Fitting a minibinder to a carrier domain

A protein surface that mixes oily and polar groups poses an awkward problem. A binder can gain by covering the oily parts, but any charge or hydroxyl it buries along the way loses its water and needs a new partner. The target here, a carrier domain-containing protein from Lewinellaceae, offered such a surface across its helices and loops.

The target sequence: MEERILTFIKNDLLDDGQLDLTPEDDVLTTGLVSSLAVFRLIDFLEQTFRVRIPAEEMTIENFISVAAMSNYVRSRQTEQQV

The starting minibinder, 79 residues long: SEEEDRELRRRIRELIESYARFSSDPGSRRIVRELRELLRKFEDSDEEEVKRAFENFLDENGPDGSNLLFFSLRQILRQ

This is the structural model for those sequences.
């Protein structure tokens, strides 16, 4: 899961496939993922991993890093069951 | 400049409409409606007036929130 998210960020959002980005890196407060790009990223997560992400759960904590996103998406998959 | 004014409003509109796709609860729908109305009210305003209006909205509606929409909007306004 983390690898697919990292690949999307590098290639589709940043167009820099050689970027040294780790799952633990802060992508929000650093500005690496811009304000508009973060919602494109959420759309990617919903479509790719077949989850729904309600607006009230769109918090900095849940999306600050690829590791945080992965943990959040996995929790949504468990709750949604299919 | 007029170009900078249009660019700021365009970025704010894109953010609002991107978030609106995820707004299904009454609270988030109200926020979207109010942001859209604020953007329309200031459609002819310069960059400084737009920033002030939206910063005031953020201070009134979520000064301490970890809300991703408000965080993203603040980043745009600080440009």
């Amino acid at each position: 899961m983390e690898e697919r998210i990292l690949t999307f960020i590098k290639n589709d959002l940043l167009d820099d496939g050689q970027l040294d980005l780790t799952p633990e890196d802060d992508v929000l407060t650093t500005g690496l993922v811009s304000s508009l790009a973060v919602f494109r990223l959420i759309d990617f997560l919903e479509q790719t991993f077949r989850v729904r992400i309600p607006a009230e759960e769109m918090t900095i904590e849940n999306f600050i890093s690829v590791a945080a996103m992965s943990n959040y998406v996995r929790s949504r998959q468990t709750e949604q069951q299919v | 400049s007029e170009e900078e004014d249009r660019e700021l409003r365009r970025r704010i509109r894109e953010l609002i409409e991107s978030y609106a796709r995820f707004s299904s609860d009454p609270g988030s729908r109200r926020i979207v409606r109010e942001l859209r109305e604020l953007l329309r009210k200031f459609e002819d305003s310069d960059e400084e007036e737009v920033k002030r209006a939206f910063e005031n909205f953020l201070d009134e509606n979520g000064p301490d929130g970890s809300n991703l929409l408000f965080f993203s909007l603040r980043q745009i306004l600080r440009q």

Every structure and binding outcome below was computed, and none was measured. Each step changed the template, meaning the best design so far, and was judged against it. At the start, the binder's first helix lay over the target's Phe39, while its fourth helix and the preceding loop met the target's Leu28, Ser35, Met58 and Ile60. Changed residues are always the binder's.

The first step changed Ser28 to Ile and Ser66 to Leu, and predicted binding fell sharply. Ser28 had grazed the target's Ala55, and Ser66 had shared a backbone hydrogen bond with the target's Ile60. The variant could not be placed reliably, so its contacts offered no way to divide the blame.

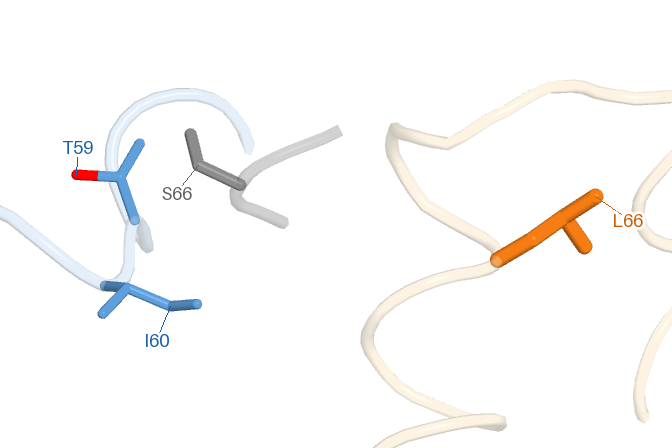
Ser66 to Leu, laid onto the template's pose near target Thr59 and Ile60, with the old side chain gray, the new one orange and target residues blue. The close-ups each come from a single predicted structure, whose polar contacts are dashed; the text goes by what most predictions agree on, which may be fewer bonds.

With Asn67 to Tyr and Phe71 to Met, predicted affinity was lost. The Phe71 ring had rested on the target's Leu28, Thr29 and Ile60, and Met let go of Thr29. Tyr67 only skimmed the surface. The backbone bond from binder Ser66 also disappeared, though binder Phe22 gained one to the target's Ala55. The loop and its neighboring ring may have fitted better as they were.

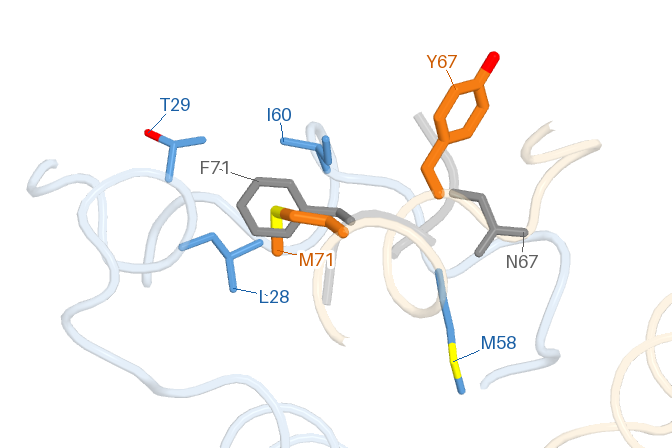
Phe71 to Met and Asn67 to Tyr, with target Leu28, Thr29, Met58 and Ile60.

The variant carrying Ser28 to Glu, Leu68 to Met and Leu69 to Phe was predicted to bind more weakly. Met68 extended its packing to the target's Thr59 and Ile60, and Phe69 settled on the target's Phe39, but binder Tyr19 lost hold of Phe39 and Met58. Glu28 bonded to the backbone of the target's Glu56 while approaching its like charge. Crowding or repulsion could have outweighed the new contacts.

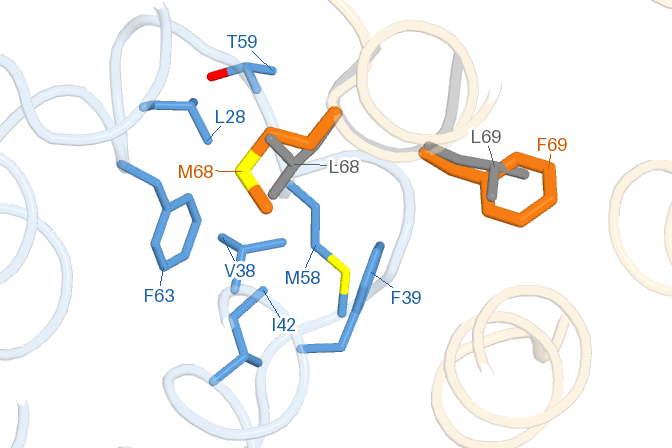
Leu68 to Met and Leu69 to Phe, with target residues including Leu28, Phe39 and Met58.

For Arg21 to Met, Phe22 to Val and Ile76 to Met, computed affinity was on par with the template. The salt bridge from Arg21 to the target's Asp43 vanished, Val22 fell short of the target's Glu46, and position 76 shifted from the target's Ser35 to Leu36. Binder Leu69 picked up packing on the target's Phe39, so gains may have masked losses.

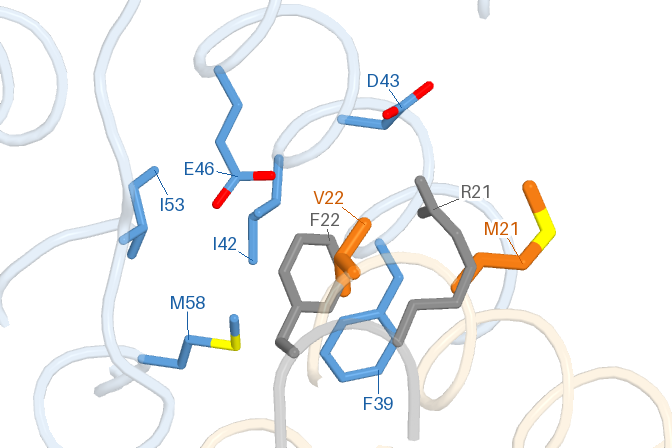
Phe22 to Val and Arg21 to Met, with target Phe39, Ile42, Asp43 and Glu46.

Introducing Ser23 to Ala, Asp25 to Ser and Ser66 to Thr left predicted affinity where it was. Ser25 replaced a like-charge encounter with the target's Glu56 by a hydrogen bond, an appealing swap that brought no net benefit. Ala23 still brushed the target's Ala55, and Thr66 kept the backbone bond.

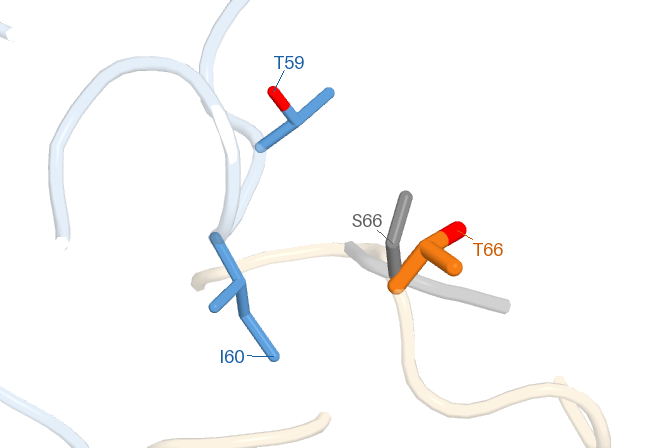
Ser66 to Thr, beside target Thr59 and Ile60.

With Leu69 to Met and Ile76 to Phe, predicted binding went down. Met69 reached the target's Phe39, but Phe76 made less contact with the target's Ser35 than Ile had, and binder Gln75 lost its bond to that serine. As with Phe at 69, binder Tyr19 came off the target's Met58, hinting that a longer side chain here disturbed the packing.

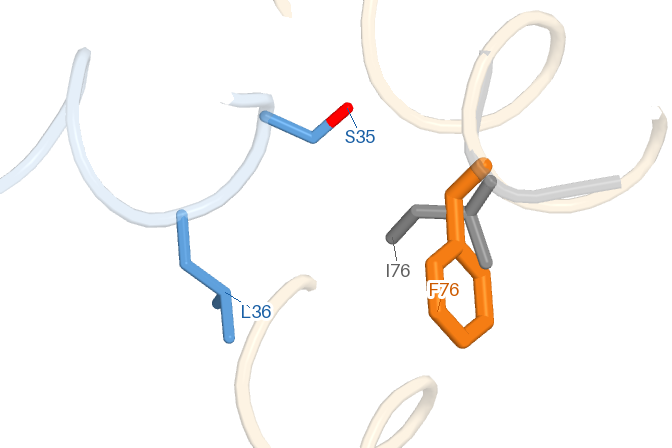
Ile76 to Phe, beside target Ser35 and Leu36.

Changing Asp44 to Gly neither gained nor lost predicted affinity. Neither residue in this loop made lasting contact with the target, which probably explained the indifference.

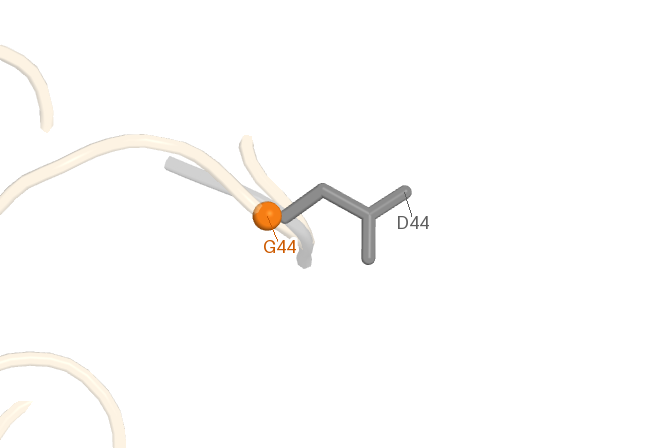
Asp44 to Gly, with no target residue close enough to draw.

All told, the variant with Leu15 to Ile, Arg21 to Glu and Asp25 to Glu was predicted to bind much as before. Ile15 loosened its hold on the target's Phe39, and Glu25 only grazed the target's Glu56. The salt bridge to the target's Asp43 was again removed without a net penalty, suggesting it was worth little, as exposed ion pairs often are.

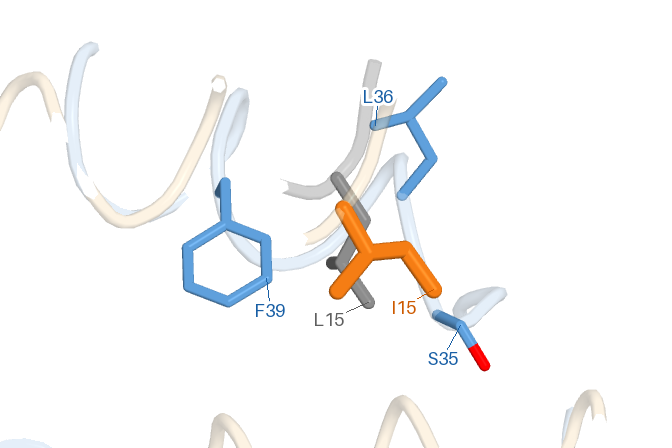
Leu15 to Ile, with target Ser35, Leu36 and Phe39.

After Tyr19 to Leu and Phe71 to Tyr, modelled affinity declined. Tyr19 had spanned the target's Phe39, Ala55 and Met58, whereas Leu managed only a glancing touch on Ala55. Tyr71 kept the target's Ile60 but left Leu28 and Thr29, perhaps because its hydroxyl was hard to accommodate. Either loss of packing could have been responsible.

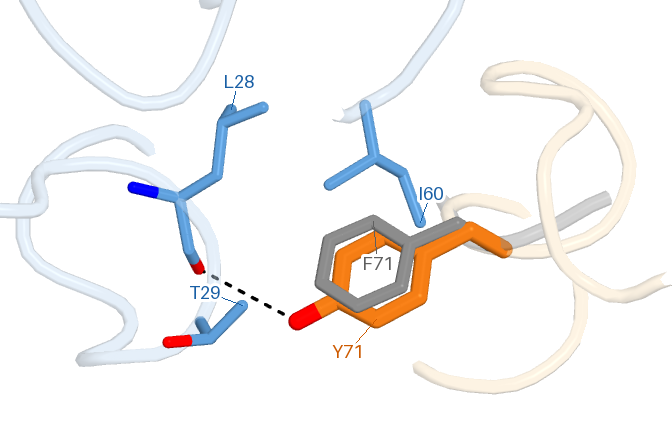
Phe71 to Tyr, with target Leu28, Thr29 and Ile60.

Introducing Leu68 to Glu lowered predicted affinity drastically. Leu68 had nestled among the target's Leu28, Val38, Met58 and Phe63, its backbone bonded to Met58. With Glu, no dependable pose emerged. The likely reason was that this oily pocket could not repay a carboxylate for shedding its water.

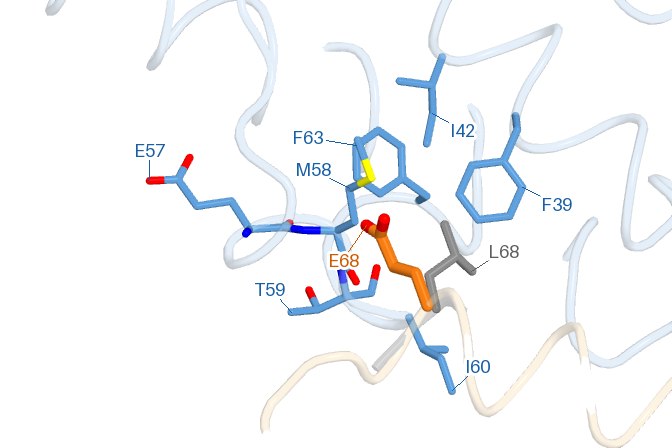
Leu68 to Glu, laid onto the template's pose near target Phe39, Met58, Ile60 and Phe63.

When Ser66 was changed to Lys, predicted binding stayed put. The hydrogen bond to the target's Ile60 survived, as suited a bond made by the backbone.

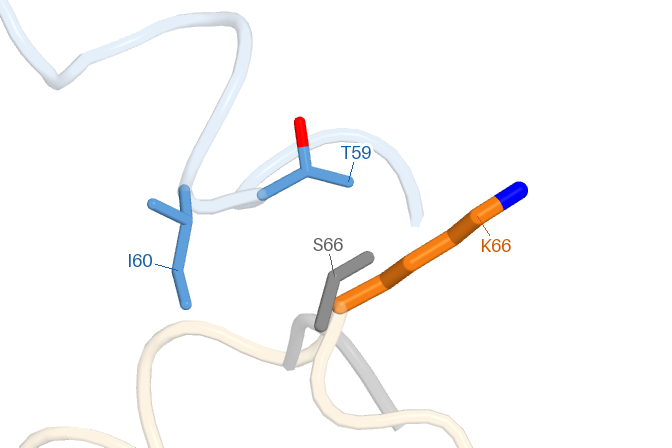
Ser66 to Lys, beside target Thr59 and Ile60.

Gln75 to Ser brought neither gain nor loss in computed affinity. Gln75 had hydrogen-bonded to the target's Ser35 and Leu28 backbone, and the shorter Ser made neither bond. Water may have served those groups about as well as the amide did.

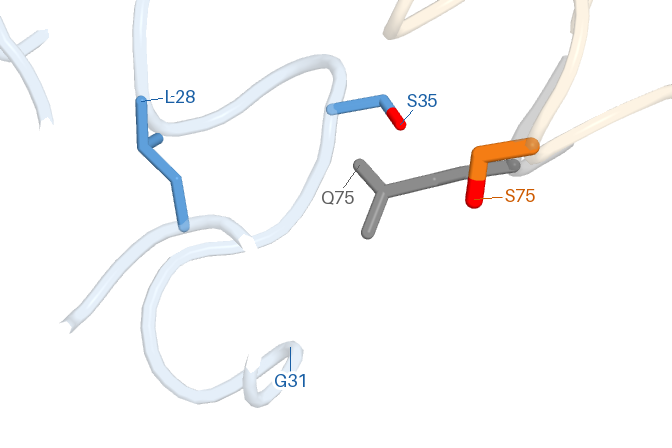
Gln75 to Ser, with target Leu28, Gly31 and Ser35.

The Phe22 to Met variant was expected to bind more weakly. Met kept the target's Phe39, Ile42, Asp43 and Met58 but missed Glu46. Binder Ser18 also slipped off Phe39, and the Arg21 salt bridge broke. Since Val had missed Glu46 too in a neutral variant, that loss was not a sufficient explanation; flexible Met may have supported its neighbors less well.

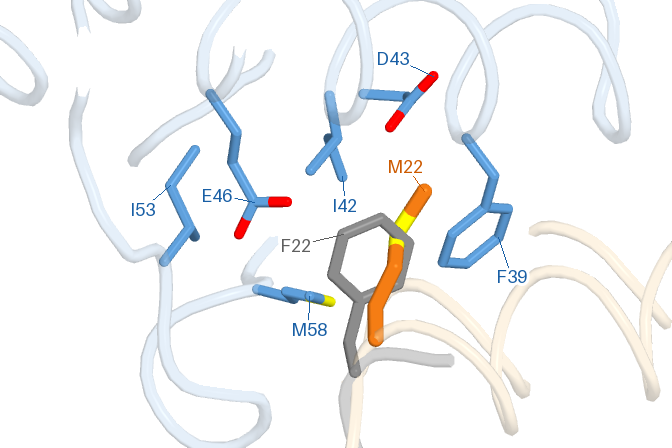
Phe22 to Met, with target Phe39, Ile42, Asp43, Glu46 and Met58.

With Ser66 to Asp, modelled affinity matched the template's. The backbone bond to the target's Ile60 held, though binder Gln75 lost its bond to the target's Ser35. Position 66 had now accepted Thr and both charges, leaving Leu's part in the first step unresolved.

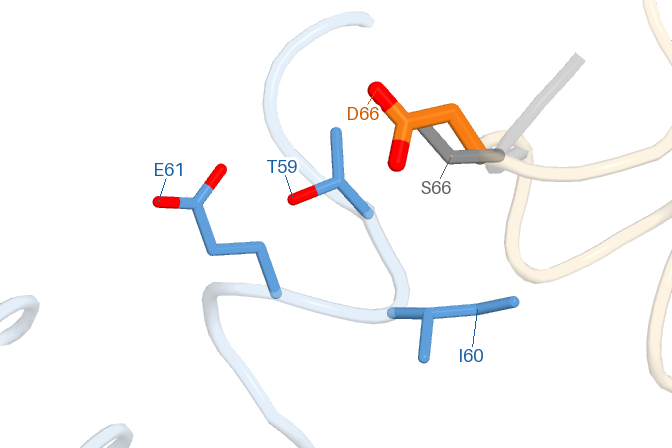
Ser66 to Asp, with target Thr59, Ile60 and Glu61.

Introducing Ser72 to Leu raised predicted affinity, and this variant became the template. Ser72 had touched only the target's Ser35. Leu kept that packing and the backbone hydrogen bond, and also reached the target's Val38 and Phe39, plausibly covering oily surface that serine had left open. Binder Leu68 gave up Val38, while binder Phe22 left the target's Asp43 and bonded to the backbone of Ala55.

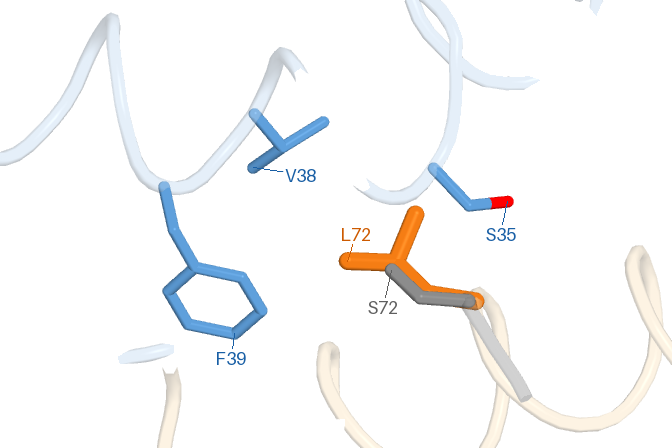
Ser72 to Leu, with target Ser35, Val38 and Phe39.

With Phe22 to Tyr and Gln75 to Arg, predicted binding went up, and both changes were carried forward. Tyr22 retained the ring's contacts and added packing on the target's Ala55. Arg75 kept Gln's hydrogen bonds and added one to the backbone of the target's Val33. Its long side chain, rich in donors, seemed suited to the carbonyls of that loop, but neither change was tested alone.

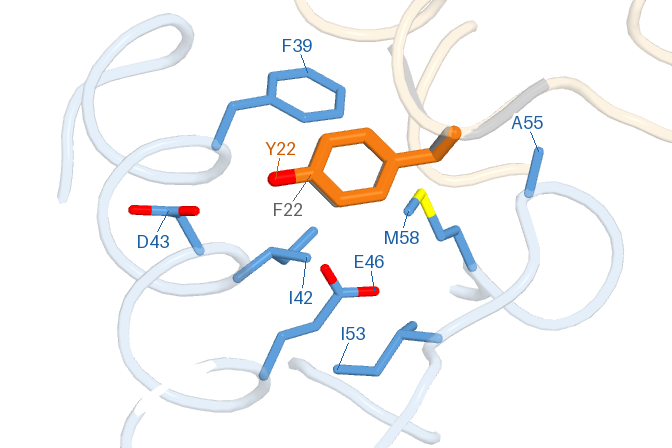
Phe22 to Tyr, with target Phe39, Ile42, Glu46, Ala55 and Met58.

As a result of Leu68 to Ile and Ile76 to Ser, predicted affinity was lost. Ile68 stayed in the pocket, trading the target's Thr59 for Val38. Ser76 withdrew almost entirely from the target's Ser35, and binder Leu72 lost its hydrogen bond there. Altered branching in the pocket or thinner cover over Ser35 might have loosened the helix.

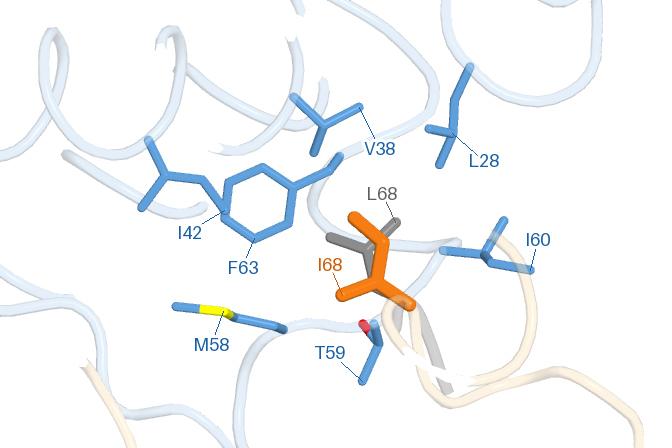
Leu68 to Ile, with target Leu28, Val38, Met58, Thr59 and Phe63.

The variant with Arg11 to Gln, Ser23 to Ala and Asn56 to Gln was predicted to bind more strongly, and became the template. Position 11 still brushed the target's Leu36, position 23 still brushed its Ala55, and binder position 56 stayed clear. Binder Leu15 even lost packing on the target's Ser35. The contacts did not explain the gain.

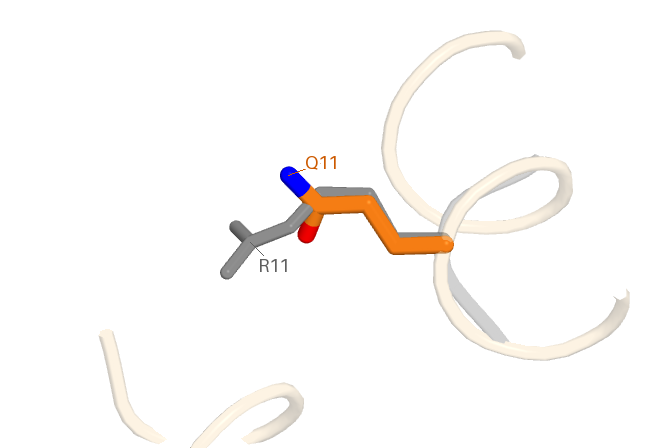
Arg11 to Gln, with no target residue close enough to draw.

For Ala23 to Val and Leu72 to Val, computed affinity declined. Val23 pressed more firmly on the target's Ala55, Val72 retained the target's Ser35 and Val38, and binder Leu68 regained Val38, so the contacts showed no obvious fault. Valine's smaller bulk at 72, or its poorer fit to a helix, may have mattered.

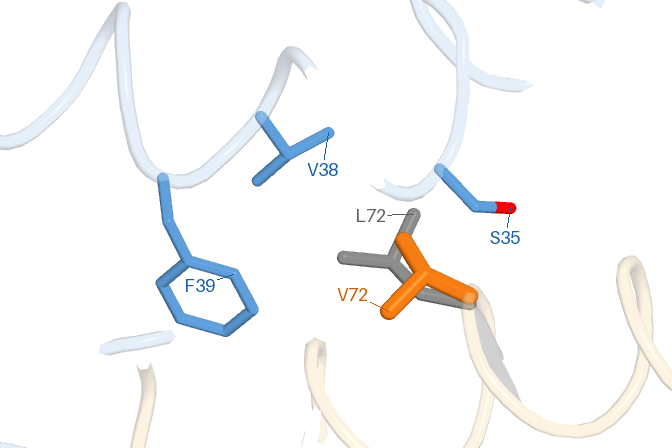
Leu72 to Val, with target Ser35, Val38 and Phe39.

The best design overall carried Arg11 to Gln, Phe22 to Tyr, Ser23 to Ala, Asn56 to Gln, Ser72 to Leu and Gln75 to Arg. It was predicted to bind far better than the start, with a confidently modelled interface.

Its sequence: SEEEDRELRRQIRELIESYARYASDPGSRRIVRELRELLRKFEDSDEEEVKRAFEQFLDENGPDGSNLLFFLLRRILRQ

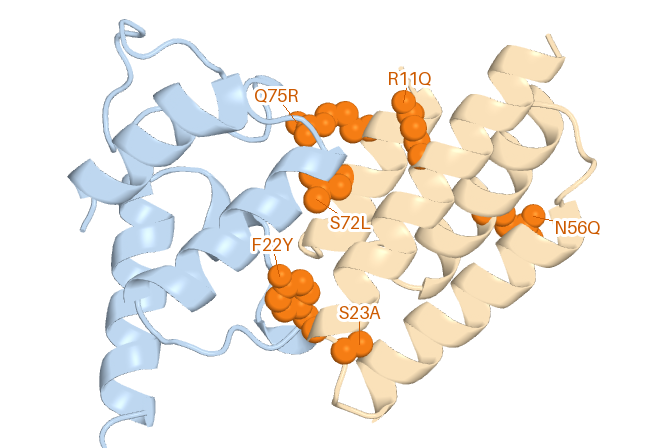
The whole final complex, with the target pale blue, the binder pale orange and the side chains that differ from the start as orange spheres.

For this target, the predictions favored hydrophobic side chains of the right shape. Binder Leu68 filled the pocket by the target's Leu28, Met58 and Phe63, and Leu72, the only change to help when made alone, covered the target's Ser35 and Val38. Phe71 lay over the target's Leu28, Thr29 and Ile60, while Tyr19 and Tyr22 spanned its Phe39, Ala55 and Met58. Around this core, the preferred design had backbone bonds from binder positions 22, 66, 68 and 72, with Arg75 reaching the target's loop backbone and Ile76 against its Ser35. The side chain at 66 could vary among polar residues, and the Arg21 salt bridge appeared dispensable.

The predictions argued most clearly against burying a charge at 68, and also against Met at 22. More tentatively, because these changes came with others, they discouraged replacing Tyr19 or Phe71, lengthening Leu69, or shrinking Leu72.